The starting design is a 63-residue minibinder of three helices, set against the TrbM protein from Burkholderiales. All structures and outcomes described here are computed predictions, and none comes from an experiment.

Target sequence: MRFKGHLRFAITALFLAGSAGAFAQDKACLMEGSFSIAGQKTEIKDCLQNGGVPTAQFKETCTGLAQTAAAMGGPPAKVTYMGACPAQAQGSCEGFFGKPMTSYYYKREPQTLGQVKSSCIAQGGKWK

Starting binder: SEAIRQSEEAFRAVLERVLGPDSGLSREESLRQFERFLIAANMLSPRAYEFVKEYKREWEARQ

Computed backbone of the complex, before any changes:
């Protein structure tokens, strides 16, 4: 009768805990290129971090970045998908475009960085 | 300012090609394309963002 209290090691341990990795490579997109924006050539290295937009919409947004850059007269931008945007940004906009996304900037000249900061705040984002 | 005007004319020509009357897009498709342009322009340049917003107003007036 002593067995009762201790034998339920019920191993049904179904640990699907490893599943989270499936989204790591689709959580950020880094865009690199040289563009003509409103008559000025600008070199950019910008990254968009997904914080809650559905994955298909996020990928369309990242694809749209490259298409829009080309439409503005630049060479096709390089888009690289990854789990997290690189460290050591010059600044970032949390709540970018009113969405659960964060934009990060790495190669902006001071004047253009100030302009994106002003736009971030004007749209209700938090600049860091 | 002449370089800015010429650049804006070129950008407008691209917007007309994608979103203009001859694009063949439905209204829903056009609105999805506008959102993609607005998101991208906002990230790239606040000035380009305002340009796309103004173009969208003109587009809506033609609908």

Helix 2 supplies most of the interface. Binder M43 nestles among target residues including D46, L65, F96 and Y105, while binder L38, I39 and N42 gather around target F97. Helix 1 leans on target A71 and M72, and helix 3 reaches target Q115 and Q123. Below, residues belong to the binder unless marked as the target's.

## Mutant 1: N42K/L44I

N42K/L44I brings a predicted loss against the start. Originally, N42 hydrogen-bonds to target S119, and L44 touches target M31, A69 and M72. The mutant cannot be placed reliably, so its contacts are unknown. Either lysine's charge or isoleucine's branching near the backbone could be responsible.

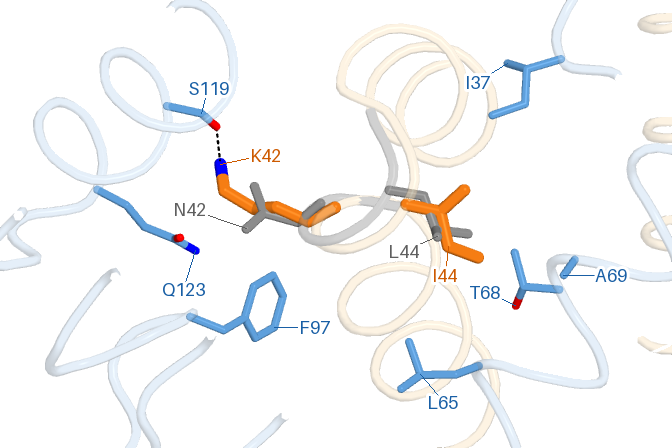
N42K/L44I near target L65, A69, F97 and S119, with old side chains gray, new ones orange and target residues blue. Dashes in these pictures mark polar contacts in a single prediction; the text goes by what most predictions agree on, which may be fewer bonds.

## Mutant 2: I39A/M43R

With I39A/M43R, the predicted loss is large. I39 normally lies against target F96 and F97, and M43 occupies a mostly nonpolar pocket. No dependable pose emerges, but alanine plausibly gives up aromatic packing while arginine brings a charge that is costly to bury, even near target D46.

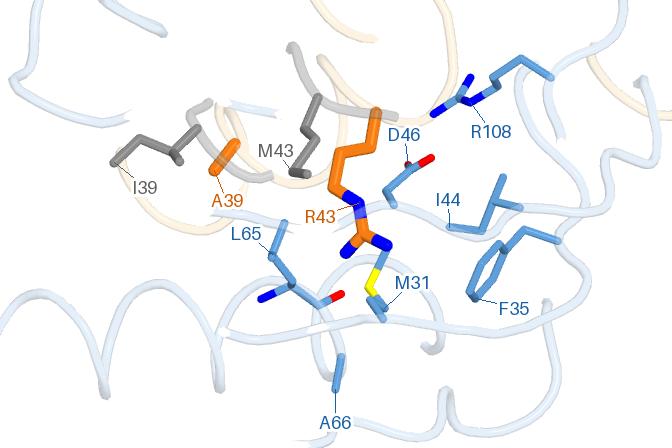
I39A/M43R overlaid on the starting pose, near target M31, D46, L65 and R108.

## Mutant 3: M43A/E50R

M43A/E50R also produces a large predicted loss. E50 has no lasting target contact, whereas M43 is well enclosed. An emptied pocket is the likelier cause, although the mutant's placement is uncertain and neither mutation is tested alone.

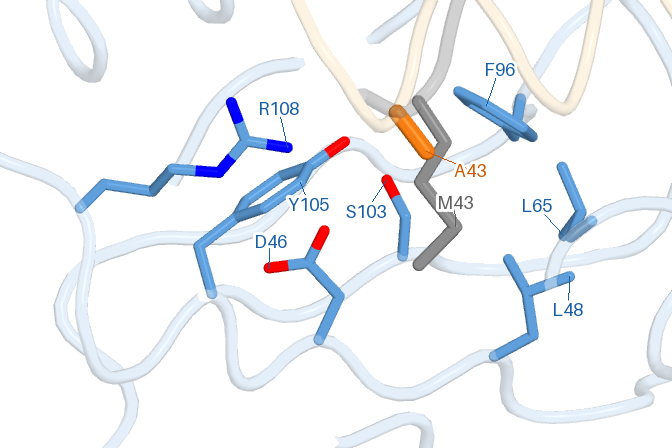
M43A among target D46, L48, L65, F96 and Y105.

## Mutant 4: E35Y/L44M

A large predicted loss follows E35Y/L44M. Neutral tyrosine cannot keep the salt bridge from E35 to target K99, and methionine reshapes the side chain facing target A69 and M72. Without a trustworthy pose, both explanations remain inferences.

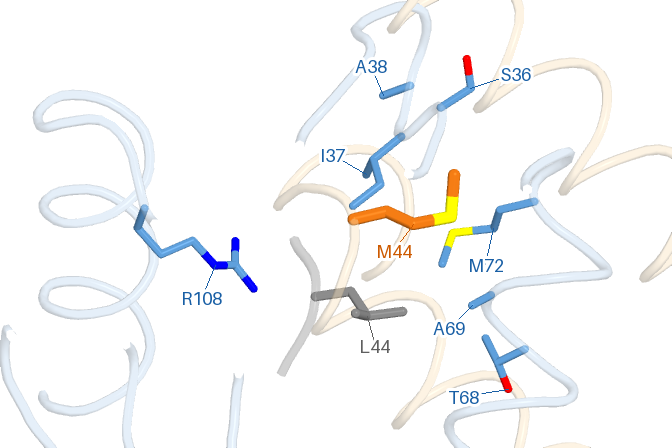
L44M superimposed on the starting pose, beside target I37, A69, M72 and R108.

## Mutant 5: F11W/L38F

F11W/L38F gives a predicted loss. In the start, F11 rests on target M72 and L38 on target F97. Both replacements stay hydrophobic and add bulk, but the binding arrangement is unresolved, so contacts cannot explain the result.

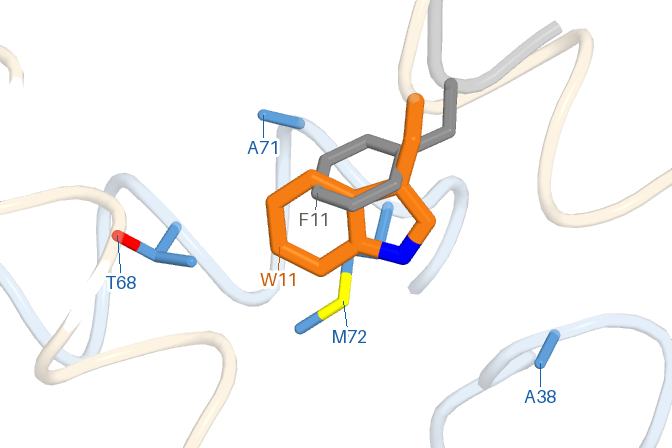
F11W laid onto the starting pose, near target T68, A71 and M72.

## Mutant 6: V14L/L44I

For V14L/L44I, the outcome is a predicted loss. Leucine lengthens the side chain that meets target A71, and isoleucine moves the branch point of the one that meets target M31 and A69. The new contacts are uncertain, though L44I has now accompanied two losses.

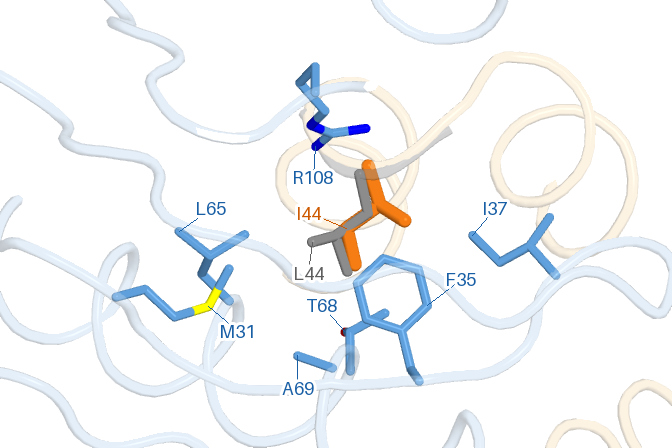
L44I beside target M31, I37, L65 and A69.

## Mutant 7: F37Y/L44I

F37Y/L44I results in a predicted loss, leaving the start as the running best. Tyrosine adds a hydroxyl to the ring that lay on target T68, and no clear pose is found. L44I has lost with three different partners, which suggests, without proving, that isoleucine fits poorly here.

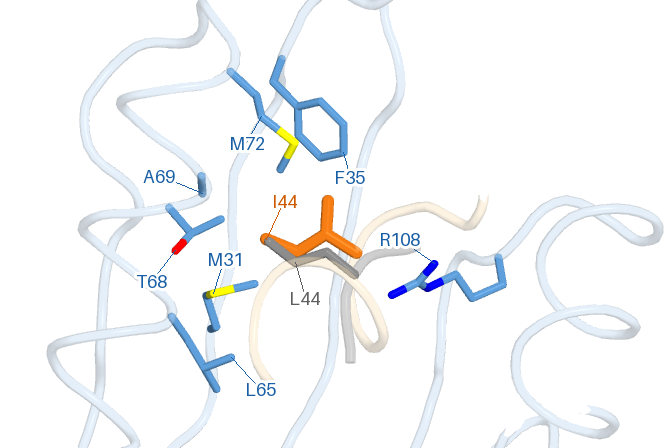
L44I facing target M31, T68, A69 and M72.

## Mutant 8: R36I/L38Y

R36I/L38Y gives a large predicted gain, and both mutations carry forward into the new running best. R36 hydrogen-bonded to target Q67, whereas I36 packs against target E60 and T61. Y38 keeps leucine's partner, target F97, now pairing ring with ring.

Nearby, I39 picks up target T61 and M101, although N42 loses its hydrogen bond to target S119. A compact side chain at 36 and an aromatic one at 38 may seat helix 2 better, but their contributions cannot be separated.

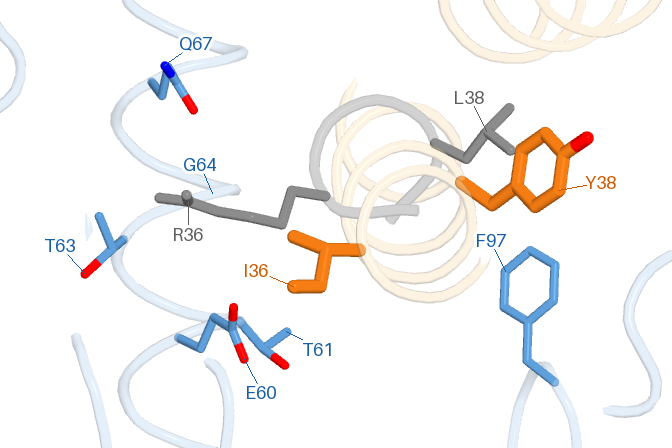
R36I/L38Y with target E60, T61, Q67 and F97.

## Mutant 9: A40M/Y49V

Adding A40M/Y49V yields another large predicted gain, and this mutant becomes the running best. M40 touches target L65 and A69, where alanine touched target L65 and T68. V49 gives up tyrosine's hydrogen bond to target Q123 but still packs against it and target F97.

The binder also shifts, bringing I4 onto target Q111 and both A10 and V14 onto target M72, while I39 leaves target T61 and F97. The benefit may lie in this repositioning, which engages more of helix 1.

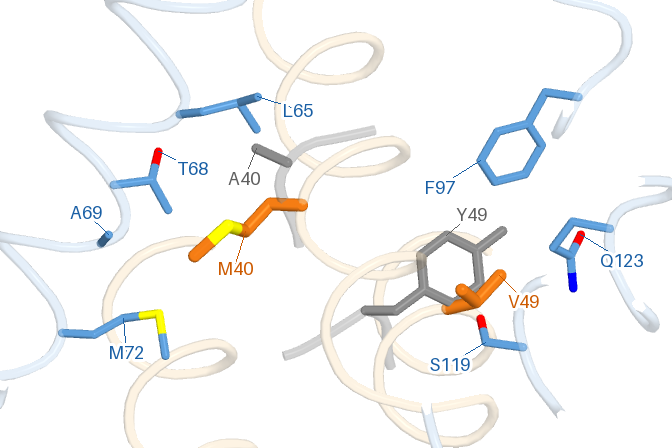
A40M/Y49V with target L65, A69, F97 and Q123.

## Mutant 10: E35W/M43I

Against the new running best, E35W/M43I shows a large predicted loss. W35 trades the salt bridge with target K99 for packing on target K99 and M101. I43 retains the backbone hydrogen bond to target R108 but loses methionine's contacts with target D46 and Y105. Hydrophobicity alone seems insufficient at 43, where a long, unbranched chain may be needed.

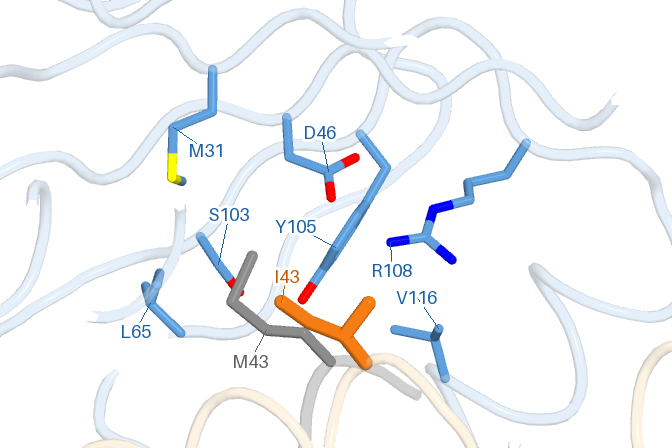
M43I among target D46, L65, Y105 and R108.

## Mutant 11: N42E/L44Y

N42E/L44Y leads to a large predicted loss. E42 still touches target S119 but forfeits asparagine's hydrogen bonds to it, and glutamate's side chain has no donor to offer. Y44 lies on target T68 instead of target M72, which F11 and V14 also lose. The larger ring may be displacing helix 1.

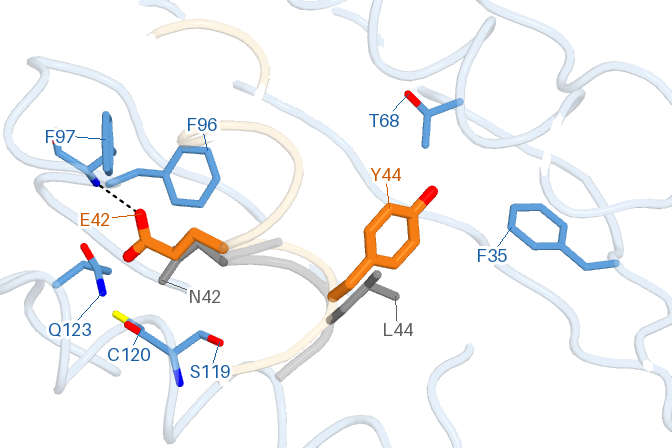
N42E/L44Y near target T68, F96, S119 and Q123.

## Mutant 12: F37W/P46T

F37W/P46T leaves the prediction essentially unchanged and is not carried forward. W37 keeps target T68 and extends to target A71 and M72. T46 holds target S118 and S119 but releases target Q115, and helix 1 exchanges some contacts. These changes may roughly cancel.

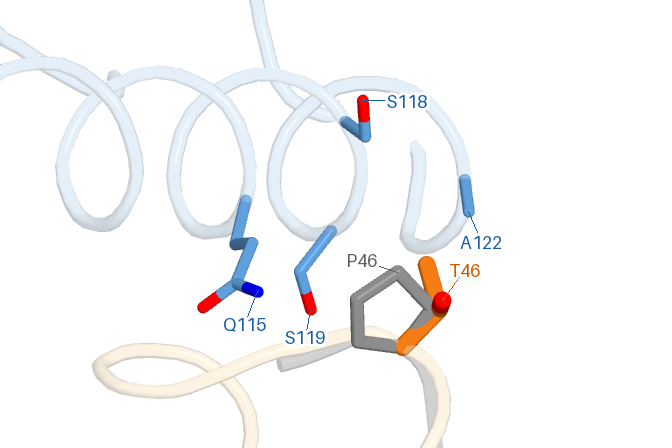
P46T beside target Q115, S118 and S119.

## Mutant 13: L15V/M40A

A predicted gain makes L15V/M40A the running best. Neither leucine nor valine at 15 contacts the target consistently. Position 40 returns to alanine, which only grazes target L65 and T68, in place of methionine's packing on target L65 and A69. The contacts do not explain the improvement. Methionine appears dispensable, hinting that Y49V mattered more in mutant 9.

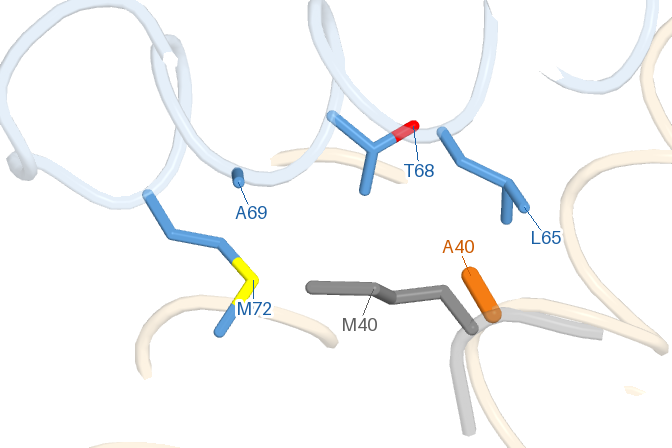
M40A facing target L65, T68 and A69.

## Mutant 14: I36Y/N42W

The prediction for I36Y/N42W is a large loss. Y36 adds target E60 to isoleucine's contact with target G64. W42 spreads onto target C93, C120 and Q123, but keeps only the backbone hydrogen bond with target S119. E35 also loses its salt bridge to target K99. Broader packing apparently fails to repay the lost polar interactions.

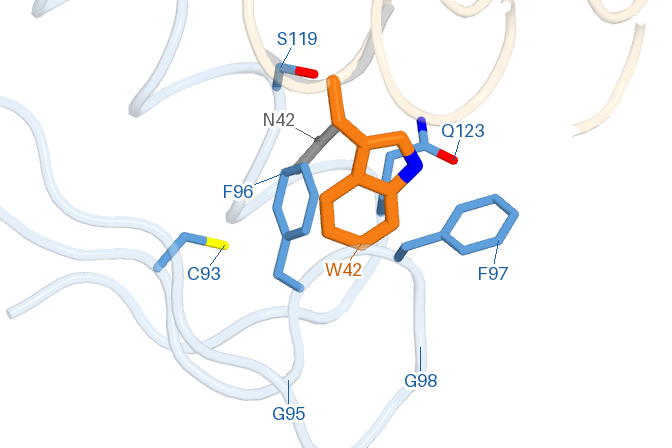
N42W among target C93, F96, F97, S119 and Q123.

## Mutant 15: V14I/I36H

V14I/I36H comes out as a large predicted loss. I14 touches target A71 and M72 just as valine did, while H36 moves from target G64 to target E60 and T61, and F37 leaves target T68. A polar ring may suit the shallow surface at that glycine less well than isoleucine, though these modest changes hardly explain the size of the loss.

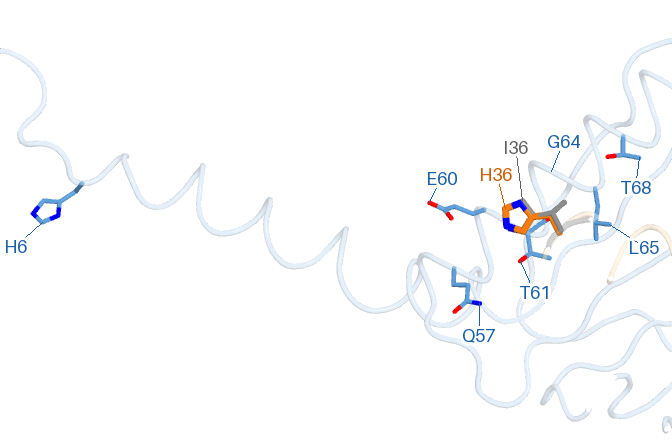
I36H beside target E60, T61 and G64.

## Mutant 16: F37V/E50L

F37V/E50L registers a predicted loss. Valine no longer reaches target T68 as phenylalanine did, and L50 drops glutamate's faint contact with target Q123. Removal of the ring is the more plausible cause.

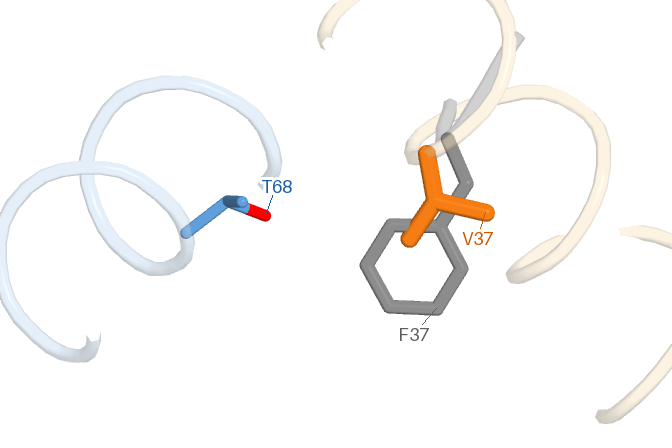
F37V opposite target T68.

## What the target wants

The overall best is mutant 13, a large predicted gain over the start, with a confidently modelled interface. It carries L15V/R36I/L38Y/Y49V.

Final binder: SEAIRQSEEAFRAVVERVLGPDSGLSREESLRQFEIFYIAANMLSPRAVEFVKEYKREWEARQ

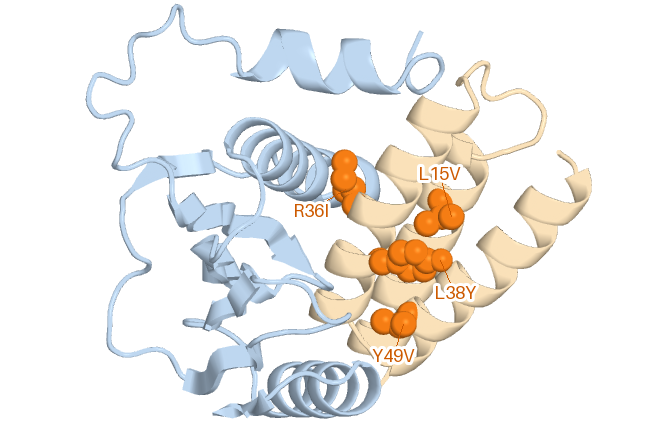
The whole final complex, with the target pale blue, the binder pale orange and the L15V/R36I/L38Y/Y49V side chains as orange spheres.

The predictions favor an interface centred on helix 2. Position 43 suits a long, flexible methionine reaching target D46, L65 and Y105. Position 42 suits a small neutral amide that hydrogen-bonds to target S119, and 35 an acid paired with target K99. Hydrophobic I39 covers target L65 and F96, with an aromatic ring at 37 over target T68.

Around this core, the favored design has compact aliphatic side chains at 36 and 49, tyrosine at 38 against target F97, and just alanine at 40. Nonpolar A10, F11 and V14 surround target M72.

The predictions disfavor shortening, branching or charging residue 43, adding charge or bulk at 42, placing rings at 35 or 36, and replacing L44. Because every mutation came with a partner, these preferences are inferences from the series as a whole.